Nanobody substitutions at a helix and loop surface of a DUF3303 protein

The surface covered by the nanobody combined a charged helix, the loop following it, and a short strand and loop near the N-terminus. It belonged to the target, a bacterial DUF3303 domain-containing protein, whose sequence here may represent a single domain. All structures and binding effects described below were predicted by computation, and none was measured.

Target sequence: MGLVVAPVLKGMEEEWKNWILKMKGEKKKDWDELNKRYSLTRHDVWAVETPNGLMAVVLHEGPGAESFMHDVAVSDHPIDILMKENIEKCHGMDMNAPPSGPMPEKLI

Starting nanobody (VHH, 116 residues): EVQLVESGGGLVQAGGSLGLSCSASGLIFSLVMMGWYRQAPGKQREFVARILRSGRAYYADTVKGRFTISRDNAKNTVYLQMNSLKPEDTAVYYCSSQDENYIEYWGQGTLVTVSS

This is the structural model for those sequences.
């Protein structure tokens, strides 16, 4: 299981939401195939409004969930490259760098 | 105290070029991403360009191919080279920084006016 909690950078809110809408619609097949390639049984994206701005919460489940963020970061697959670019642009996350802090801890 | 100070703004004719710089102090520059935003009169502030710690750059569609962001970590400075300027590029340009805890810092801005 993997949980990702990341702010959406100021000025990127609409672009981030449009990316998600694209994955629900015109790129739905690519989204489903990505989940199959990485053995993800669950890949949920939530948007949370907070006093400090828009927050993305993403849940990965399945055999590939723990390694997914690393694996997608080094992938040459066209949709994976687009996903990496969206993440870097909208969240400012450098997917090829070590994480800046500990992973969320599952308590129960 | 974190300070971001922009410079290089001014009046330039359409089709011309202008270089902006932003000096940062009070932060570990190599650990932050840097960016440029702009605000035209009566409009909301909009994203222009971002440069990650790795040096990868991203641009708004409206400036892609005309503007280039770069950084010099030895000088704690980020640059915005603006080419093929249009009157629509007239705005106050703000330097921004965001650290790995997502704390945002902003400069006071520098005015760019592009005359036709």
């Amino acid at each position: 299981m993997g949980l990702v909690v990341a702010p959406v950078l100021k000025g990127m809110e609409e672009e981030w939401k449009n990316w998600i809408l694209k994955m629900k619609g015109e790129k739905k097949k690519d989204w489903d195939e990505l989940n199959k390639r990485y053995s993800l049984t669950r890949h949920d994206v939530w948007a949370v409004e907070t006093p400090n701005g828009l927050m993305a919460v993403v849940l990965h489940e399945g055999p590939g969930a723990e390694s997914f963020m690393h694996d997608v970061a080094v992938s040459d697959h066209p949709i994976d490259i687009l996903m990496k670019e969206n993440i870097e642009k909208c969240h400012g996350m450098d997917m090829n760098a070590p994480p800046s802090g500990p992973m969320p801890e599952k308590l129960i | 105290e974190v300070q971001l100070v922009e410079s290089g703004g001014g009046l330039v004719q359409a089709g011309g070029s202008l270089g902006l710089s932003c000096s940062a102090s009070g932060l570990i520059f190599s650990l932050v991403m840097m960016g440029w935003y702009r605000q035209a009169p009566g409009k909301q502030r909009e994203f222009v360009a971002r440069i990650l710690r790795s040096g990868r750059a991203y641009y708004a569609d409206t400036v892609k191919g005309r503007f280039t962001i770069s950084r010099d970590n030895a000088k704690n400075t980020v640059y915005l080279q603006m080419n093929s300027l249009k009157p629509e590029d007239t705005a106050v340009y703000y330097c921004s920084s965001q650290d790995e805890n997502y704390i945002e810092y902003w400069g006071q801005g520098t005015l760019v006016t592009v005359s036709s």

Numbering runs sequentially along each chain, without an antibody numbering scheme. At the start, the binder's CDR2 lay along target E85, E88, K89 and G92, while M33 in CDR1 touched target L9 and G92. Framework residues Y37 and F47 met target K10 and M12, and CDR3 reached target P7, K10 and S100. In each round a script made substitutions in the best binder so far, called the baseline.

Round 1 combined L52F, E100D and Y102F, and was predicted to impair binding. In the baseline, binder L52 rested against target E88 and G92, while in CDR3, E100 touched target S100 and Y102 touched target P7. The variant could not be placed reliably on the target. A bulkier residue at 52, a shorter acid at 100 or the missing hydroxyl at 102 could each have contributed. The starting design remained the baseline.

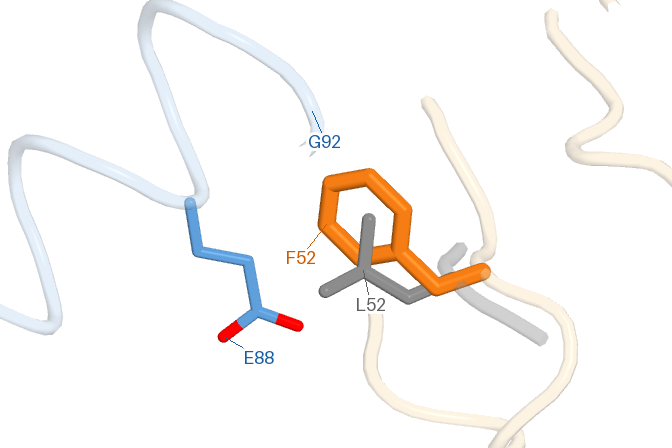
L52F beside target E88 and G92, with the old side chain in gray, the new one in orange and target residues in blue. Dashes in these pictures mark polar contacts in a single prediction; the description keeps to bonds found in a majority of the models.

Round 2 made L52S/Y58L/Y59I, all in CDR2, and predicted affinity was far lower. Binder Y58 had lain across target E85, E88 and K89 and hydrogen-bonded to E88, while the backbone of binder Y59 bonded to target K89. No dependable binding arrangement emerged for the variant. Shrinking both 52 and 58 plausibly removed much of the cover over the helix, although the three effects were not separable. The set was dropped.

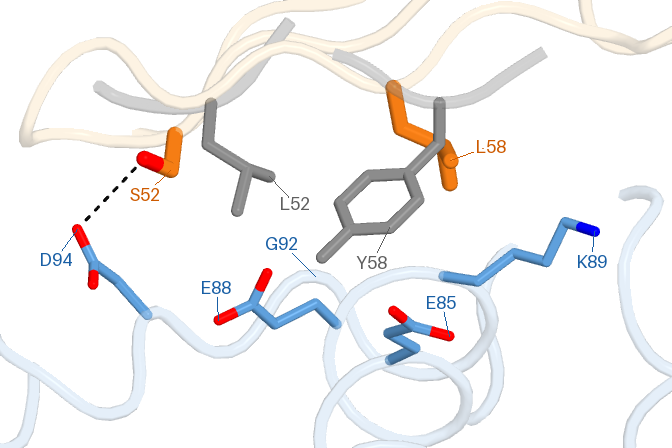
Y58L and L52S with target E85, E88, K89, G92 and D94.

Round 3 tested S54G in CDR2 and gave a predicted gain. The serine had only grazed target D94, whereas the glycine made a backbone hydrogen bond to it. Binder L52 and R53 also came into contact with D94. Glycine allows backbone angles that other residues disfavor, which may have let CDR2 settle closer to this target loop. S54G entered the baseline.

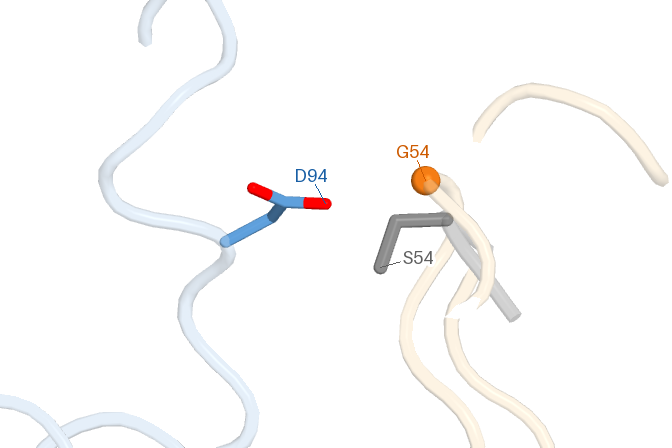
S54G next to target D94.

In round 4, Y102W in CDR3 was predicted to improve binding. The tyrosine had touched target P7, and the tryptophan kept that contact while extending to target V5 and M55. The larger ring system probably helped by covering more of this nonpolar patch around the target's strand. Y102W was carried forward.

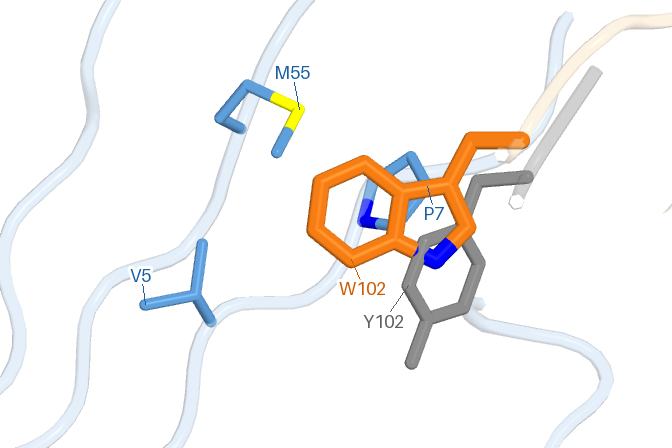
Y102W with target V5, P7 and M55.

Round 5 brought R50Q/L52H/R56H into CDR2, with a large predicted loss. Binder Q50 kept the arginine's hydrogen bond to the backbone of target K89 but no longer touched target L9. Binder H52 retained target E88 while losing G92 and D94. Binder R56 had formed salt bridges with target E88 and D94, and the histidine, shorter and mostly uncharged, engaged only E88.

The whole binder also shifted. Its Q98 gained contacts with target L9 and K10, but its R53 let go of target D94 and P98. A weaker hold on the loop after the helix was a reasonable explanation, without singling out any one substitution. None was kept.

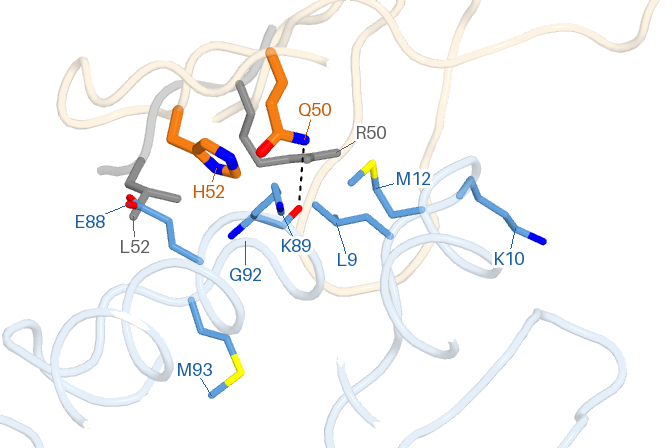
R50Q and L52H among target L9, E88, K89, G92 and M93.

Round 6 made L52N alone, which was expected to hurt binding severely. The leucine had been seated against target E88, G92 and D94, and with asparagine the model found no convincing complex. The two side chains are similar in size, so the result suggested a need for nonpolar surface here. An amide tucked against the target would have to shed water, perhaps without finding hydrogen-bond partners in return. Leucine stayed.

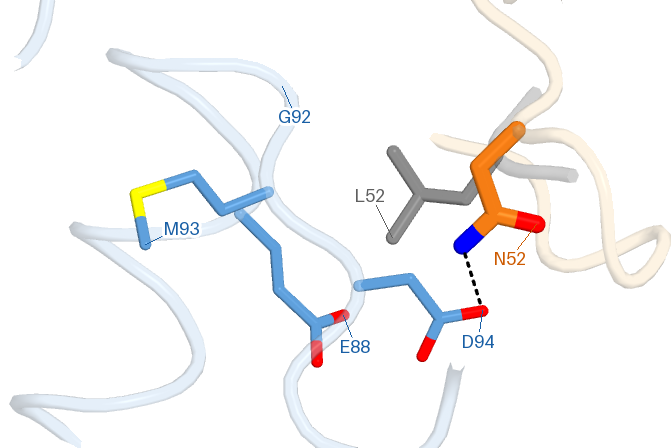
L52N with target E88, G92, M93 and D94.

Round 7 tried M33L in CDR1, and predicted affinity was lower. Like the methionine, the leucine touched target L9, and it also reached target G92. Elsewhere, binder W102 picked up target A6 while binder R53 lost its contact with target D94. These modest changes did not clearly explain the outcome, and methionine was retained.

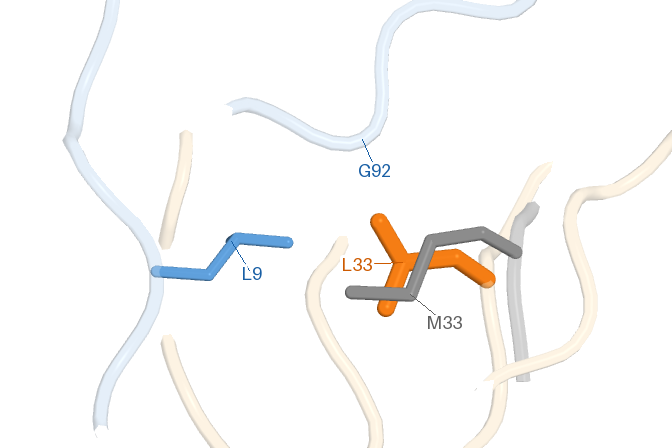
M33L beside target L9 and G92.

Round 8 introduced R50L in CDR2, which was predicted to be helpful. The arginine had touched target L9 and hydrogen-bonded to the backbone of target K89. The leucine gave up both and leaned against K89 instead. Nearby, binder M33 moved from target L9 to G92 and binder L52 gained target M93, although binder R53 lost its bond to the target P98 backbone.

Lysine has a long hydrocarbon stem beneath its charged tip. A leucine may have suited that stem better than a second positive side chain did. R50L joined the baseline.

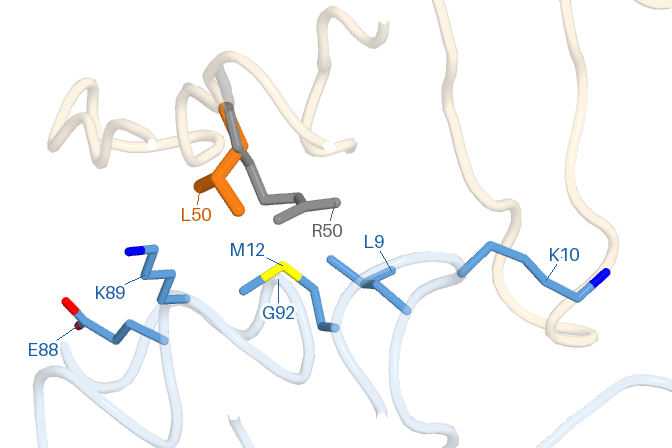
R50L among target L9, K10, M12, E88, K89 and G92.

Round 9 tested Q98R in CDR3 and left predicted affinity about the same. The glutamine had been only marginally in contact with target P7, L9 and H91. The arginine lay against P7 and L9 and hydrogen-bonded to the backbones of P7 and H91, while binder R56 gained target N96. The cost of removing water from a charged group may have offset these additions. The baseline kept Q98.

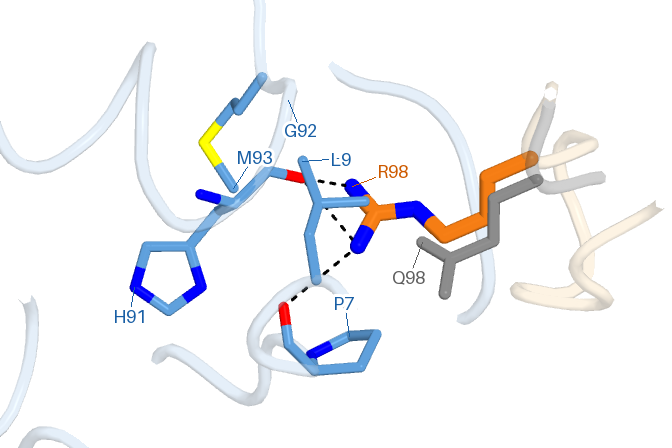
Q98R with target P7, L9, H91, G92 and M93.

For round 10, L52N/Y58R/W102S produced a large predicted loss, and the binder's position became uncertain. The substitutions removed the leucine at the end of the target helix, the tyrosine along it, and a tryptophan that by then spanned target V5, A6, P7, M55 and P102. Since L52N had been very damaging alone, the round said little about the other two. All were discarded.

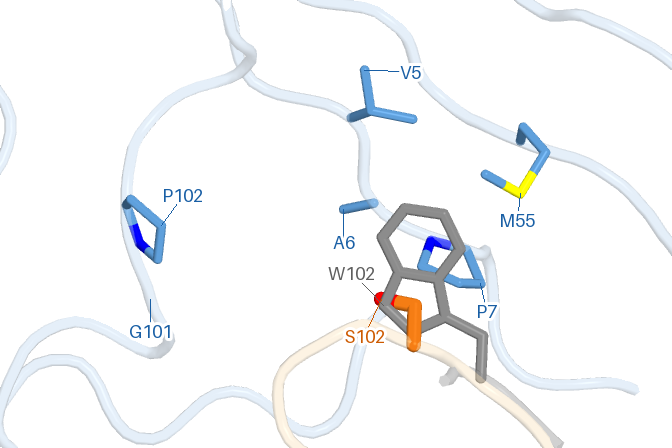
W102S with target V5, A6, P7, M55, G101 and P102.

Round 11 made Y58E, which was predicted to impair binding sharply. The tyrosine had covered target E85, E88 and K89 and hydrogen-bonded to E88. The glutamate variant had no trustworthy placement, so its contacts could not be read. Losing the broad ring and bringing a negative charge close to two target glutamates were both likely costs, despite the lysines nearby. Tyrosine stayed.

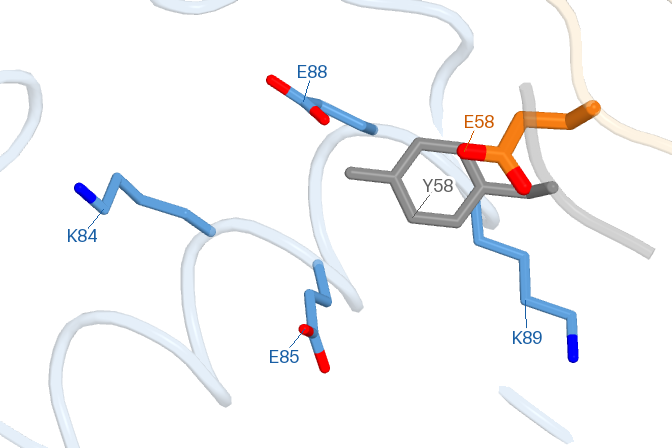
Y58E facing target K84, E85, E88 and K89.

Round 12 combined L52N/W102F/E104V, and predicted affinity fell far below the baseline. Besides replacing the leucine, it put a smaller ring at 102 and removed the acid at 104 that had formed a salt bridge with target K10. Again the complex could not be modelled with confidence. L52N could have accounted for this by itself, leaving the two CDR3 changes unresolved. The baseline was unchanged.

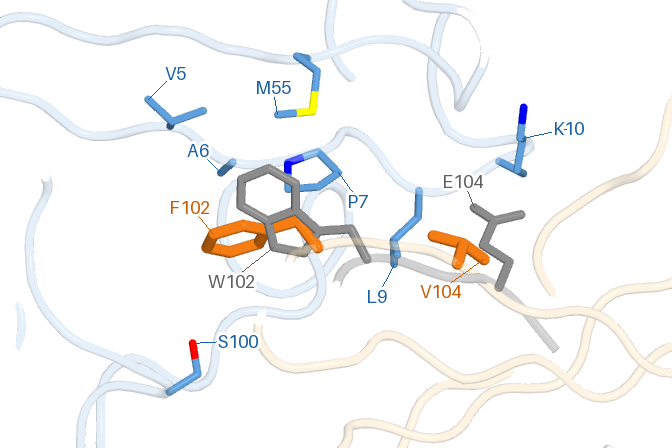
W102F and E104V with target V5, A6, P7, L9, K10 and M55.

In round 13, L50Q was predicted to be harmful. The glutamine still touched target K89 and restored the backbone hydrogen bond that arginine had made, while binder framework residue W106 lost contact with target K10. Leucine had now outperformed both a charged and a neutral hydrogen-bond donor. This suggested that nonpolar contact was worth more here than the bond, and L50 was kept.

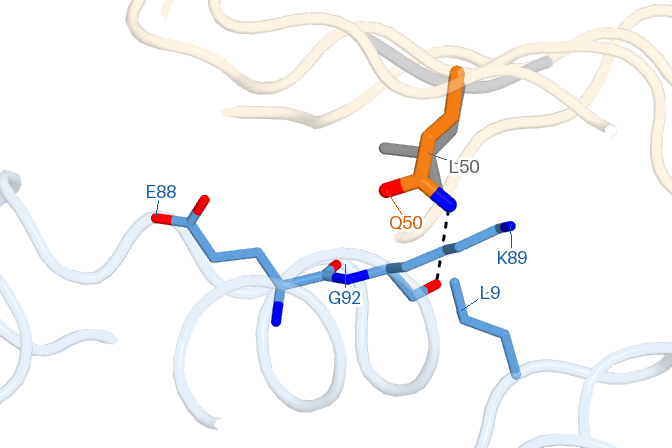
L50Q with target L9, E88, K89 and G92.

Round 14 tried N101T in CDR3, which was predicted to be harmless but no help. The asparagine had just brushed target P102, and the threonine made no lasting contact with the target. Exchanging small polar residues at the rim of the interface apparently mattered little. The substitution was not adopted.

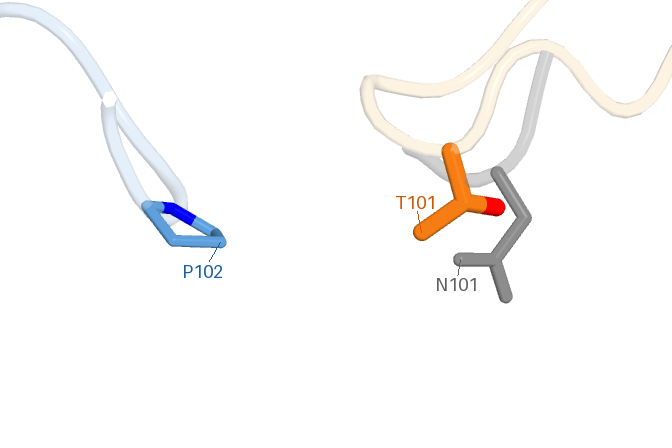
N101T near target P102.

Round 15 made Q98R/N101Y/E104D in CDR3, and the set was predicted to improve binding. Binder R98 again bonded to the backbones of target P7 and H91 and lay against P7 and L9. Binder Y101 rested on target P102, a pairing of aromatic ring and proline that is often favorable. The shorter D104 lost the salt bridge to target K10 and only skimmed target L9.

Around them, binder R53 hydrogen-bonded to target S100 and the P98 backbone, and binder M33 regained target L9. Binder W102 withdrew from target V5, M55 and P102. Q98R had been neutral alone, so the gain presumably involved the other substitutions or their combination. All three entered the baseline.

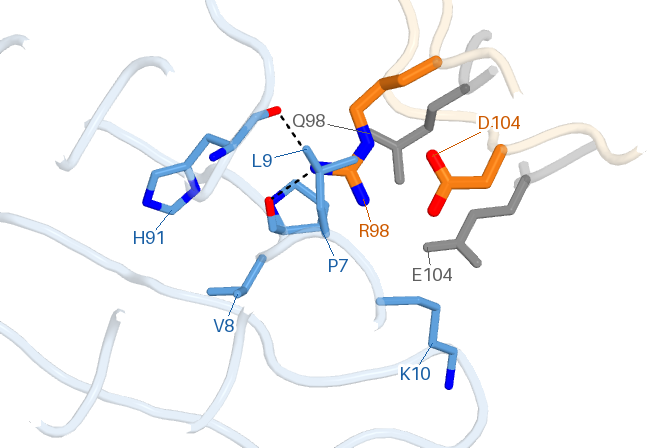
Q98R and E104D with target P7, V8, L9, K10 and H91.

Round 16 tested G54A/Y58F/W102Y and gave a predicted loss. Binder A54 preserved the backbone bond to target D94. Binder F58 stayed against target E88 and K89 but lost E85 and, lacking a hydroxyl, the hydrogen bond to E88. Binder Y102 kept target A6 and P7 but not M93. Binder R56 traded its links to target D94 and N96 for a salt bridge with E85, and binder Y59 lost its bond to target K89. The cost may have been spread over several sites, and the set was rejected.

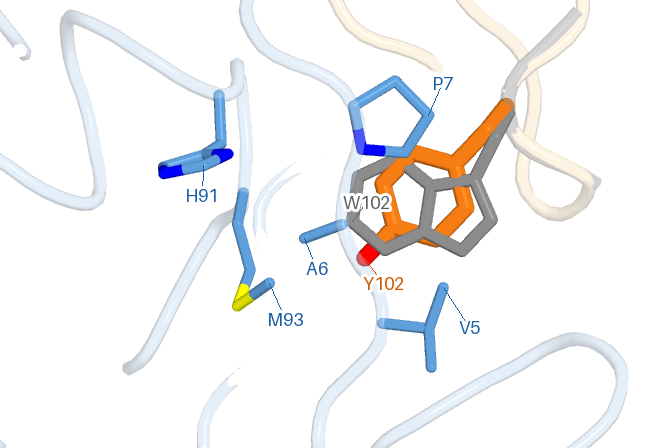
W102Y with target V5, A6, P7, H91 and M93.

Round 17 made R98G, which was expected to hurt binding greatly. Glycine made no stable target contact, giving up all the arginine's interactions with target P7, L9 and H91. Binder R53, R56 and E100 also lost links to target S100, N96 and G101, respectively. Because glutamine had earlier matched arginine, the damage may have come from an empty space or a looser CDR3 as much as from lost hydrogen bonds. R98 was retained.

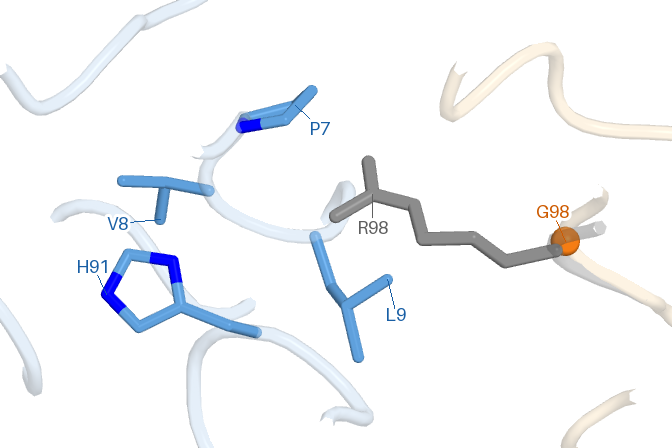
R98G with target P7, V8, L9 and H91.

The best design overall was the round 15 baseline, carrying R50L/S54G/Q98R/N101Y/W102 in place of the starting residues, together with E104D. Its modelled interface was confident, and its predicted affinity was far higher than at the start.

Final nanobody: EVQLVESGGGLVQAGGSLGLSCSASGLIFSLVMMGWYRQAPGKQREFVALILRGGRAYYADTVKGRFTISRDNAKNTVYLQMNSLKPEDTAVYYCSSRDEYWIDYWGQGTLVTVSS

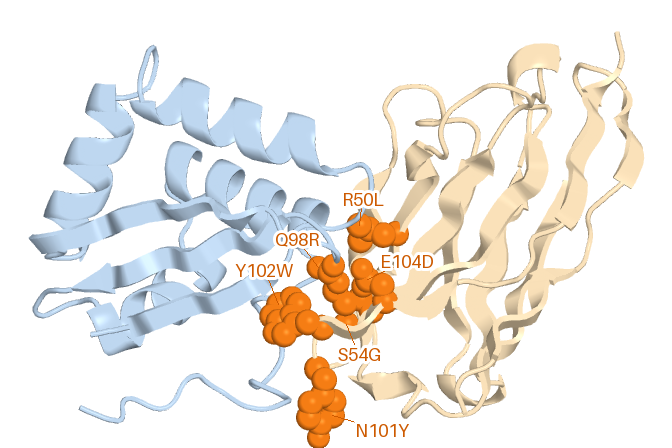
The final complex, with the target in pale blue, the binder in pale orange and side chains that differ from the start as orange spheres.

For this target, the predictions favored a CDR2 fitted closely to the helix and the loop after it. That meant leucine at binder 50 against target K89, leucine at 52 against target E88 and G92 through D94, and glycine at 54 bonding to target D94. They also favored tyrosine at 58 across target E85, E88 and K89. Binder R53 and R56 supplied polar links to the loop, though neither was tested alone.

On the side facing target P7 and L9, the predictions favored methionine over leucine at binder 33, tryptophan over tyrosine at 102, and a long side chain at 98. Arginine served there, with Y101 and D104 supported only as part of the same set. The changes to avoid, by these predictions, were polar residues at 50, asparagine at 52, glutamate at 58 and glycine at 98.